Fitting a nanobody to a bacterial RelE/ParE toxin

A tryptophan on a short strand is the landmark of this site, on a bacterial toxin of the RelE/ParE family from a type II toxin-antitoxin system. Beside it run helices that mix hydrophobic side chains with charged ones. The binder is a nanobody, numbered here straight along its chain.

The toxin sequence: MTGKKKAGRSLDILWSDRAKDDLAAIGDYIAADNPRAAMQWVDKLISDIERAAAMPLAGRIVPEYADRRDIREVFRRTYRIVYRVRDEAIEVLTIFEGHRVFPEEAIDREK

The starting nanobody: QVQLVESGGGSVQAGGSLRLSCAASGKTDSLKAMGWFRQAPGKEREGVAALYVKYDLPYYADSVKGRFTVSLDNAKNTVYLQMNSLKPEDTALYYCAADTKSFYGIFYVDSADYWGQGTQVTVSA

The predicted pose of the binder on its target:
């Protein structure tokens, strides 16, 4: 007998100040060439985060912090979206292009 | 139906500050974004600042970054625009705008679902 899925609920989404700044900077960077594309991309990143809130443990454990099972990531193309899983929320810690150095200060301030 | 009422406009000398308010009433739970636009005489209306209401995510036009701050008081359903270090080129009619569908769309004139009547800001040299 397979168990029936109960009505699921997405966790709340909290945004660190750094993650808010990262999102705005991504928008500005793309908008230098194409403002409409920048705004579409930003909406897609927000949508990806909302999906992560619905399935928080489906995100990959961040390789730079492999011992932190509460630090997860999802991807959009080359962007890494890094979040922490809490009891009733995910906290977006940073969003950055994956070839860049991991911004360790985003994690160090959060435990 | 949402109604938007702006206040706080006025005249100020360059370098001064003003704070605009936009009170929203009606079905405000449906709003995704609120923001501010401005239109100077003979110019196209342009986005100034916007806020994704659910997550308090601000966005600013390059011309106002560092000088203007958008913020929200959820209890009053009121968005504020704090304008510091005002310049004569900030002189314009300032409109509050709100949208139910997209944060993006609020930064483009044609996409906002609701508009206020505007409040005049005049910055003299």
């Amino acid at each position: 007998m397979t168990g029936k899925k109960k009505a699921g609920r997405s966790l709340d989404i909290l945004w660190s100040d750094r993650a808010k700044d990262d999102l705005a900077a991504i928008g500005d960077y793309i908008a230098a060439d194409n403002p409409r594309a920048a705004m579409q991309w930003v909406d897609k990143l927000i949508s990806d985060i909302e999906r992560a809130a619905a399935m928080p443990l489906a995100g990959r454990i961040v390789p730079e912090y492999a011992d932190r099972r509460d630090i997860r990531e999802v991807f959009r193309r080359t962007y890494r979206i890094v979040y922490r899983v809490r009891d009733e929320a995910i906290e977006v810690l940073t969003i950055f292009e994956g070839h860049r150095v991991f911004p360790e200060e985003a994690i160090d301030r959060e435990k | 139906q949402v109604q938007l009422v702006e206040s706080g406009g006025g005249s100020v000398q360059a370098g001064g500050s003003l704070r605009l308010s936009c009170a929203a009433s009606g079905k405000t739970d449906s709003l995704k974004a609120m923001g501010w636009f401005r239109q100077a005489p003979g110019k196209e209306r342009e986005g100034v600042a916007a806020l994704y209401v659910k997550y308090d995510l601000p966005y600013y036009a390059d011309s106002v970054k560092g000088r203007f701050t958008v913020s929200l008081d959820n209890a009053k359903n009121t968005v504020y625009l704090q304008m510091n270090s005002l310049k004569p080129e900030d002189t314009a009619l300032y409109y509050c705008a709100a949208d139910t569908k997209s944060f993006y769309g609020i930064f483009y004139v044609d996409s906002a679902d609701y508009w206020g009547q505007g409040t005049q800001v005049t910055v003299s040299a």

All the structures and binding effects here come from computation rather than experiment. Each variant is compared with the baseline, the best design up to that point.

At the start, the nanobody's CDR2 loop lies against the toxin's Ile13, Trp15, Lys20 and Ile46, while CDR3 reaches Pro35, Met39 and Asp43.

What happens when CDR2's Tyr55 changes to Lys? Predicted binding is much weaker. The tyrosine packs against the toxin's Ile13, Trp15 and Ile46 and hydrogen bonds to Glu50. Lysine could in principle pair with that glutamate, but it has no ring, and the variant finds no reliable placement on the toxin.

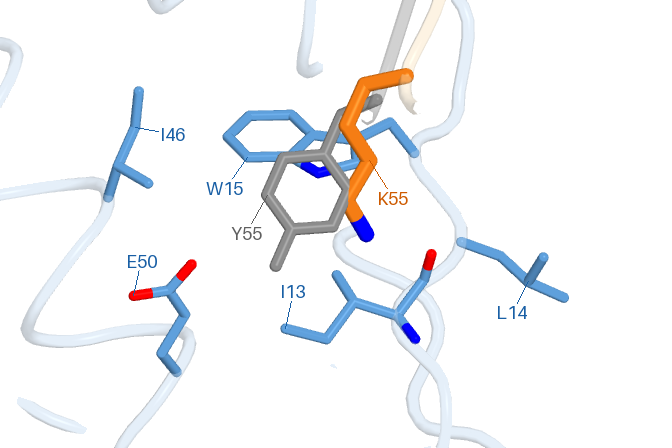
Tyr55 to Lys, laid onto the baseline's pose near Ile13, Trp15, Ile46 and Glu50, with the old side chain gray, the new one orange and target residues blue. Here and below, any dashes link polar atoms that lie close in one sampled model; the text follows the consensus of the predictions, so the two can differ.

How does Tyr59 to Arg, also in CDR2, fare? Computed binding stays about level. A hydrogen bond to the toxin's Asp28 becomes a salt bridge, while the nanobody's Tyr104 loses its packing on Met39. The gain and loss may cancel, and Tyr59 stays.

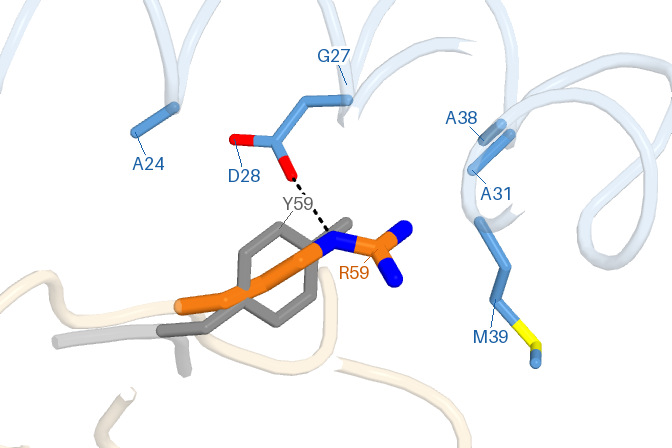
Tyr59 to Arg, with the target's Asp28 and its neighbors.

What about Tyr55 to Glu? The variant is expected to be a far weaker binder, and its position on the toxin is uncertain. Glutamate would bring negative charge to a hydrophobic patch next to the toxin's Glu50, a likely mismatch on both counts.

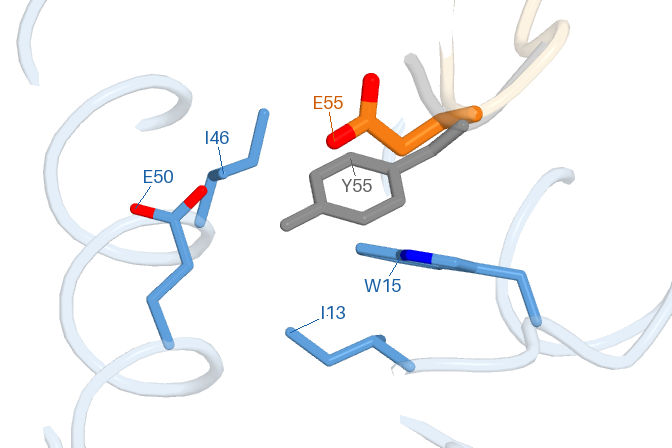
Tyr55 to Glu, laid onto the baseline's pose by Ile13, Trp15, Ile46 and Glu50.

And Tyr55 to Phe? Computed binding drops sharply, with no dependable pose. Phenylalanine keeps the ring and lacks only the hydroxyl, which suggests that the hydrogen bond to the toxin's Glu50 matters as well as the packing.

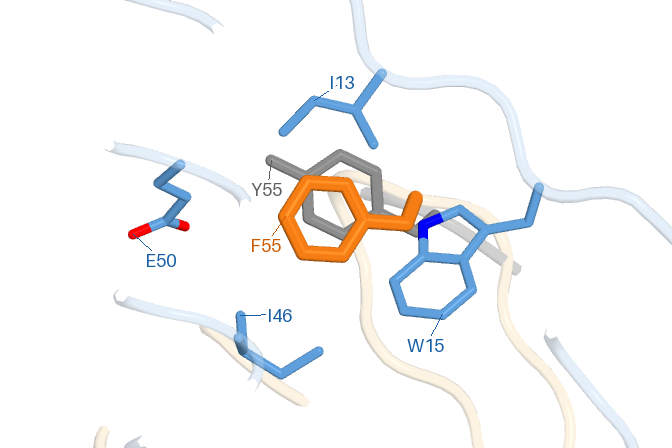
Tyr55 to Phe, beside the target's Ile13, Trp15, Ile46 and Glu50.

Over in CDR3, what does Tyr108 to Leu do? Predicted binding is essentially unchanged. Leucine keeps the packing on the toxin's Pro35 and also reaches Ala31. This spot seems to accept either an aromatic or an aliphatic side chain, and the baseline keeps its tyrosine.

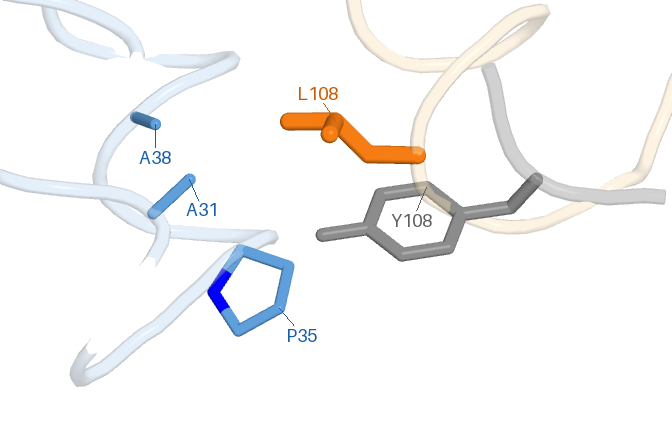
Tyr108 to Leu near Ala31, Pro35 and Ala38, with the old binder laid onto the new pose.

What comes of Asp56 to Trp in CDR2? Computed binding goes down. Asp56 makes a backbone hydrogen bond with the toxin's Lys20, whereas tryptophan only grazes that residue. The bulky ring may disturb the loop, and a new salt bridge from the nanobody's Lys32 to the toxin's Asp43 does not make up the difference.

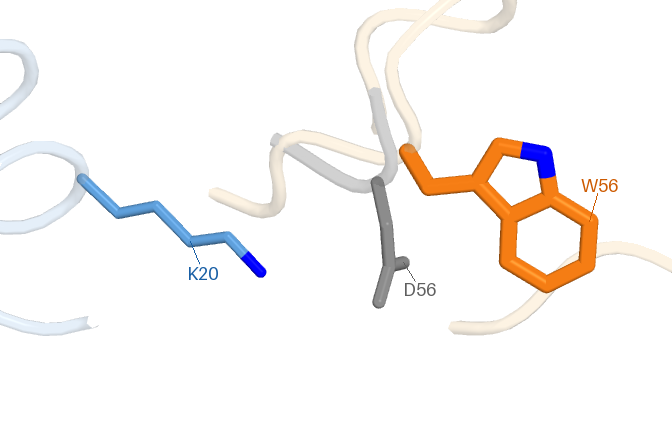
Asp56 to Trp, next to the target's Lys20.

One position along, how does Leu57 to Ile turn out? This variant is expected to be a stronger binder, and it becomes the baseline. Isoleucine keeps leucine's packing on the toxin's Trp15 and Lys20 and adds Leu23. The two side chains are the same size, so the gain probably comes from shape, with the branch closer to the backbone suiting this hydrophobic surface.

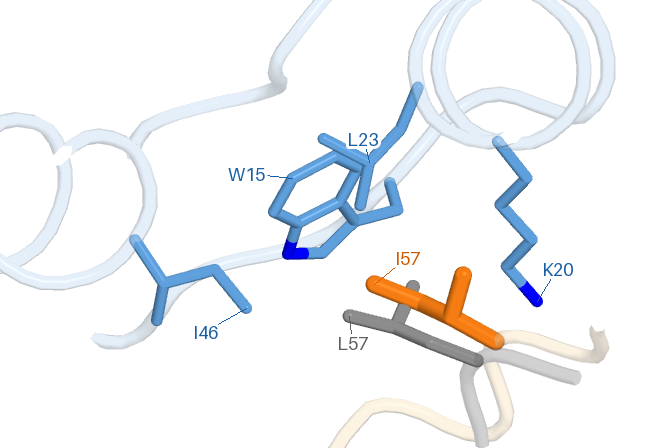
Leu57 to Ile, among the target's Trp15, Lys20, Leu23 and Ile46.

What if Ile57 then changes to Val? Predicted binding is much weaker. Valine, one carbon shorter, still meets the toxin's Trp15 and Lys20 but loses Leu23. Elsewhere, the nanobody's Pro58 gains packing on Lys20 and its Tyr104 a hydrogen bond to Asp28, without rescuing the variant. Position 57 appears to need length as well as branching, so isoleucine remains.

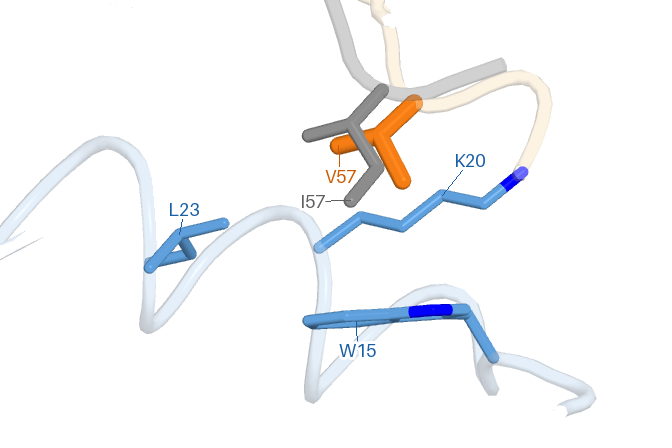
Ile57 to Val, with the target's Trp15, Lys20 and Leu23.

What is the effect of Lys54 to Tyr in CDR2? Computed binding falls steeply. The lysine only brushes the toxin's Glu50, and tyrosine makes no lasting contact. Losing a positive charge near that glutamate may contribute, but the contacts do not explain so large a drop.

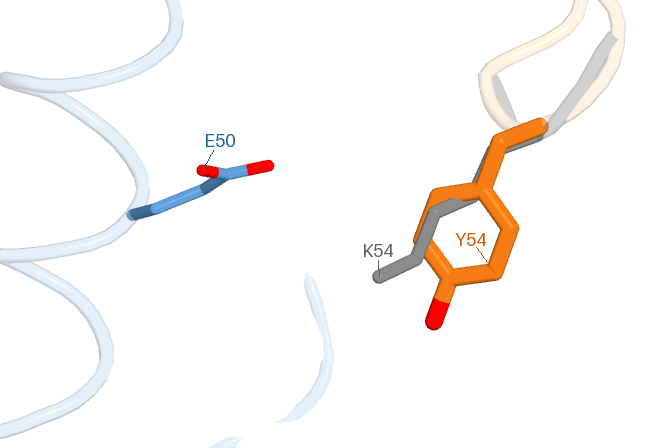
Lys54 to Tyr, near the target's Glu50.

How does the current baseline take Tyr55 to Asn? The variant is expected to bind far more weakly, and no clear pose emerges. Here the tyrosine packs on the toxin's Ile13 and Trp15 and still bonds to Glu50. Asparagine can form hydrogen bonds, but it is probably too short and polar to do both jobs.

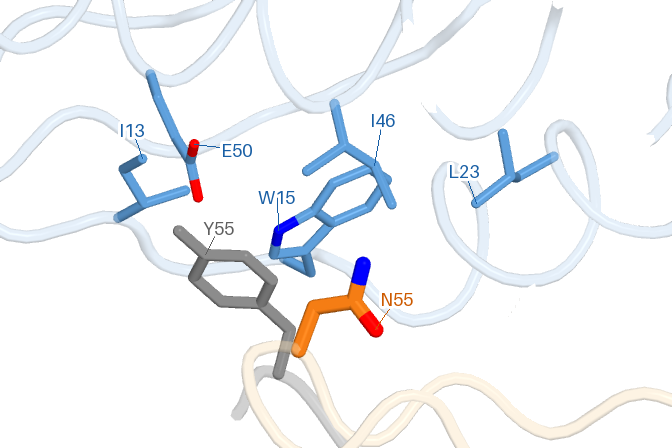
Tyr55 to Asn, laid onto the baseline's pose by Ile13, Trp15, Leu23, Ile46 and Glu50.

What about Gly105 to Leu in CDR3? Predicted binding is far weaker, and the nanobody's placement becomes unreliable. The glycine makes only glancing contact with the toxin's Met39. There may be no room for a side chain, or the loop may need a backbone shape that glycine adopts most easily.

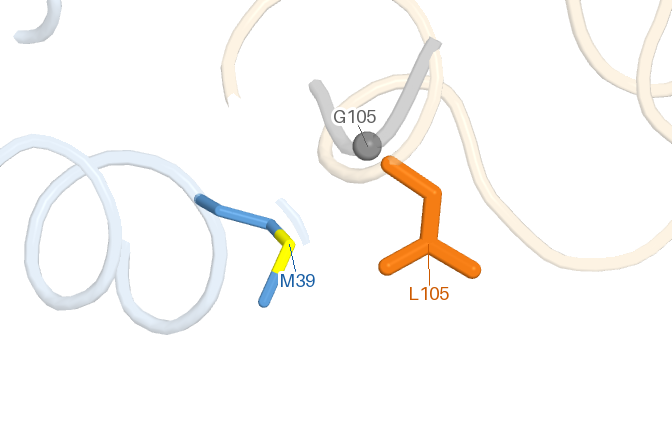
Gly105 to Leu, laid onto the baseline's pose beside Met39.

Back in CDR2, what does Pro58 to Ile do? Computed binding goes down. Proline's light touch on the toxin's Lys20 disappears, and so does the backbone hydrogen bond between the nanobody's Asp56 and that lysine. The rigid proline plausibly holds its neighbors in position.

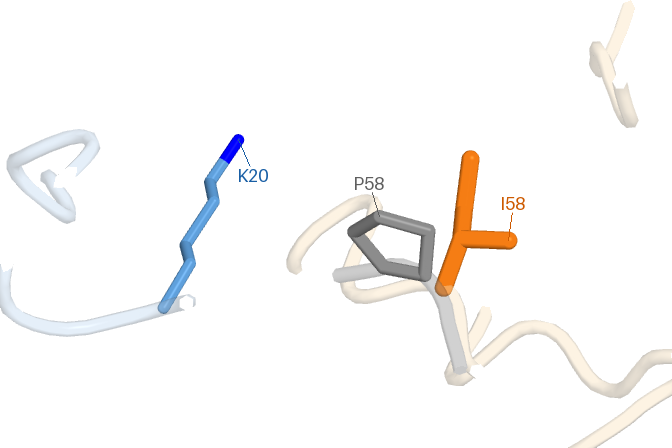
Pro58 to Ile, near the target's Lys20.

How does Tyr55 to Gln fare? Predicted binding is much weaker, with no trustworthy arrangement of the complex. Glutamine reaches farther than asparagine and could offer the toxin's Glu50 a hydrogen bond, but it lacks a broad face to lay against Ile13 and Trp15.

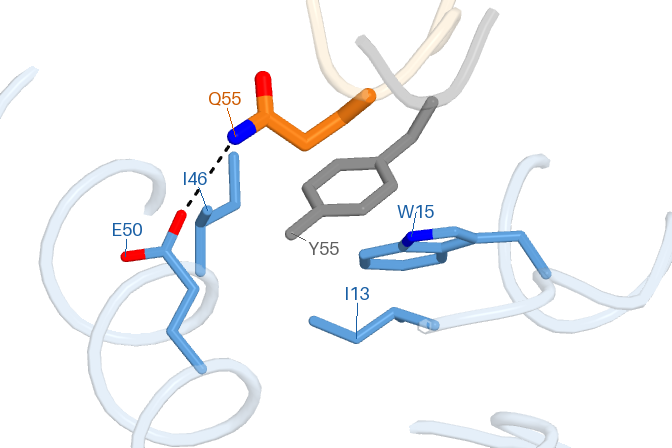
Tyr55 to Gln, with the target's Ile13, Trp15, Ile46 and Glu50.

What does Tyr55 to Glu do now that Ile57 is in place? Computed binding again plunges, and the pose is again uncertain. The neighboring isoleucine apparently cannot compensate for trading the ring and hydroxyl for an acid beside the toxin's Glu50.

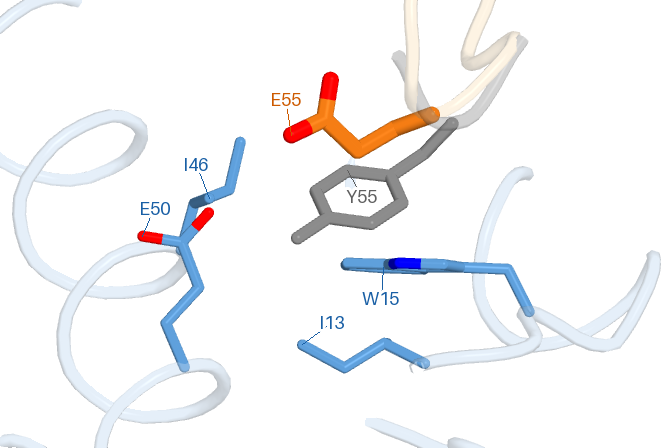
Tyr55 to Glu in the Ile57 design, laid onto the baseline's pose by Ile13, Trp15, Ile46 and Glu50.

What happens with Tyr104 to Leu in CDR3? The variant is expected to be a much stronger binder and takes over as the baseline. Tyrosine lies across the toxin's Gly27, Ala38, Met39 and Val42, while leucine keeps only Met39 and Val42. Next door, however, the nanobody's Phe103 gains packing on Leu23 and Ile46. The smaller side chain probably lets the loop settle so that this ring reaches the hydrophobic surface.

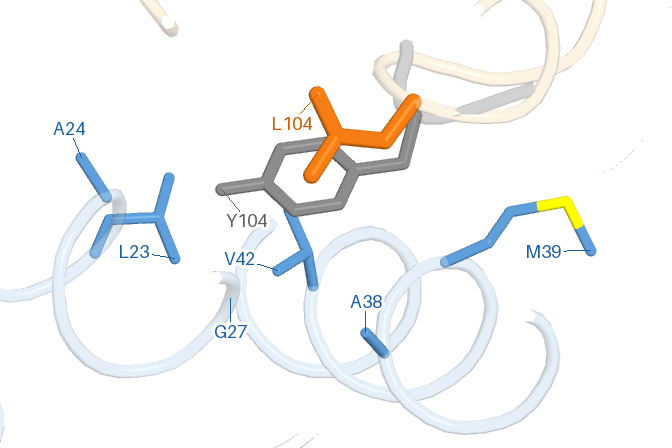
Tyr104 to Leu, among the target's Leu23, Gly27, Ala38, Met39 and Val42.

And Leu104 to Val? Predicted binding is far weaker, so leucine stays. Valine still packs on the toxin's Met39 and Val42, but the nanobody's Phe103 loses its backbone hydrogen bond to Asp43, and its Tyr59 loses both packing and a hydrogen bond with Asp28. A shorter residue branched near the backbone may shift the loop and, with it, the way the whole nanobody sits.

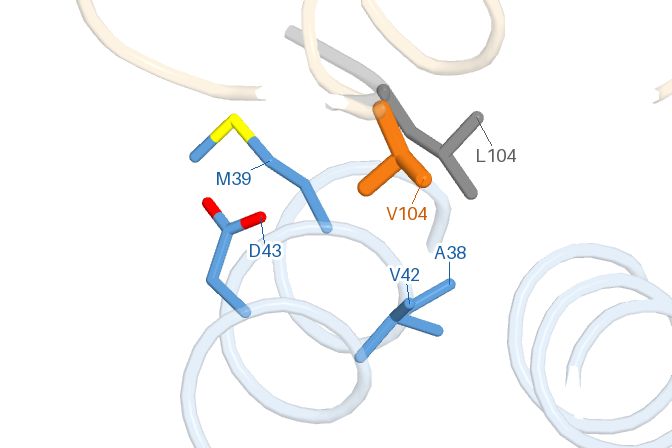
Leu104 to Val, with the target's Ala38, Met39, Val42 and Asp43.

The best design carries Leu57 to Ile and Tyr104 to Leu. Its interface is modelled with confidence, and its predicted binding is much stronger than that of the starting nanobody.

The final sequence: QVQLVESGGGSVQAGGSLRLSCAASGKTDSLKAMGWFRQAPGKEREGVAALYVKYDIPYYADSVKGRFTVSLDNAKNTVYLQMNSLKPEDTALYYCAADTKSFLGIFYVDSADYWGQGTQVTVSA

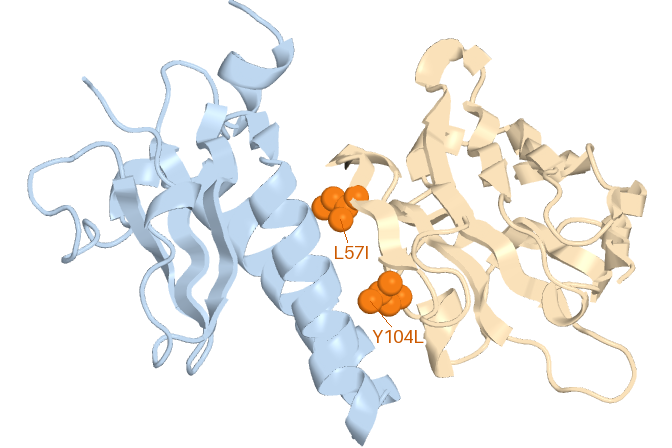
The final complex, with the target pale blue, the binder pale orange and the side chains of Ile57 and Leu104 as orange spheres.

For this toxin, the predictions favor closely fitted hydrophobic side chains with polar contacts around them. In CDR2, that means tyrosine at 55, with its ring on the toxin's Ile13 and Trp15 and its hydroxyl toward Glu50, and isoleucine at 57, reaching Trp15, Lys20 and Leu23. In CDR3, it means leucine at 104 against Met39 and Val42, with Phe103 beside it on Leu23, Val42 and Ile46. The nanobody's Tyr59 and Lys65 engage the toxin's Asp28, and its Ser102 and the backbone of Phe103 bond to Asp43.

Position 59 tolerates arginine and position 108 leucine, though neither brings a predicted gain. The predictions argue against replacing Tyr55, even with phenylalanine, and against shortening 57 or 104 to valine. They also favor leaving Lys54, Asp56, Pro58 and Gly105 alone, since a bulkier, more hydrophobic residue at each lowers computed binding.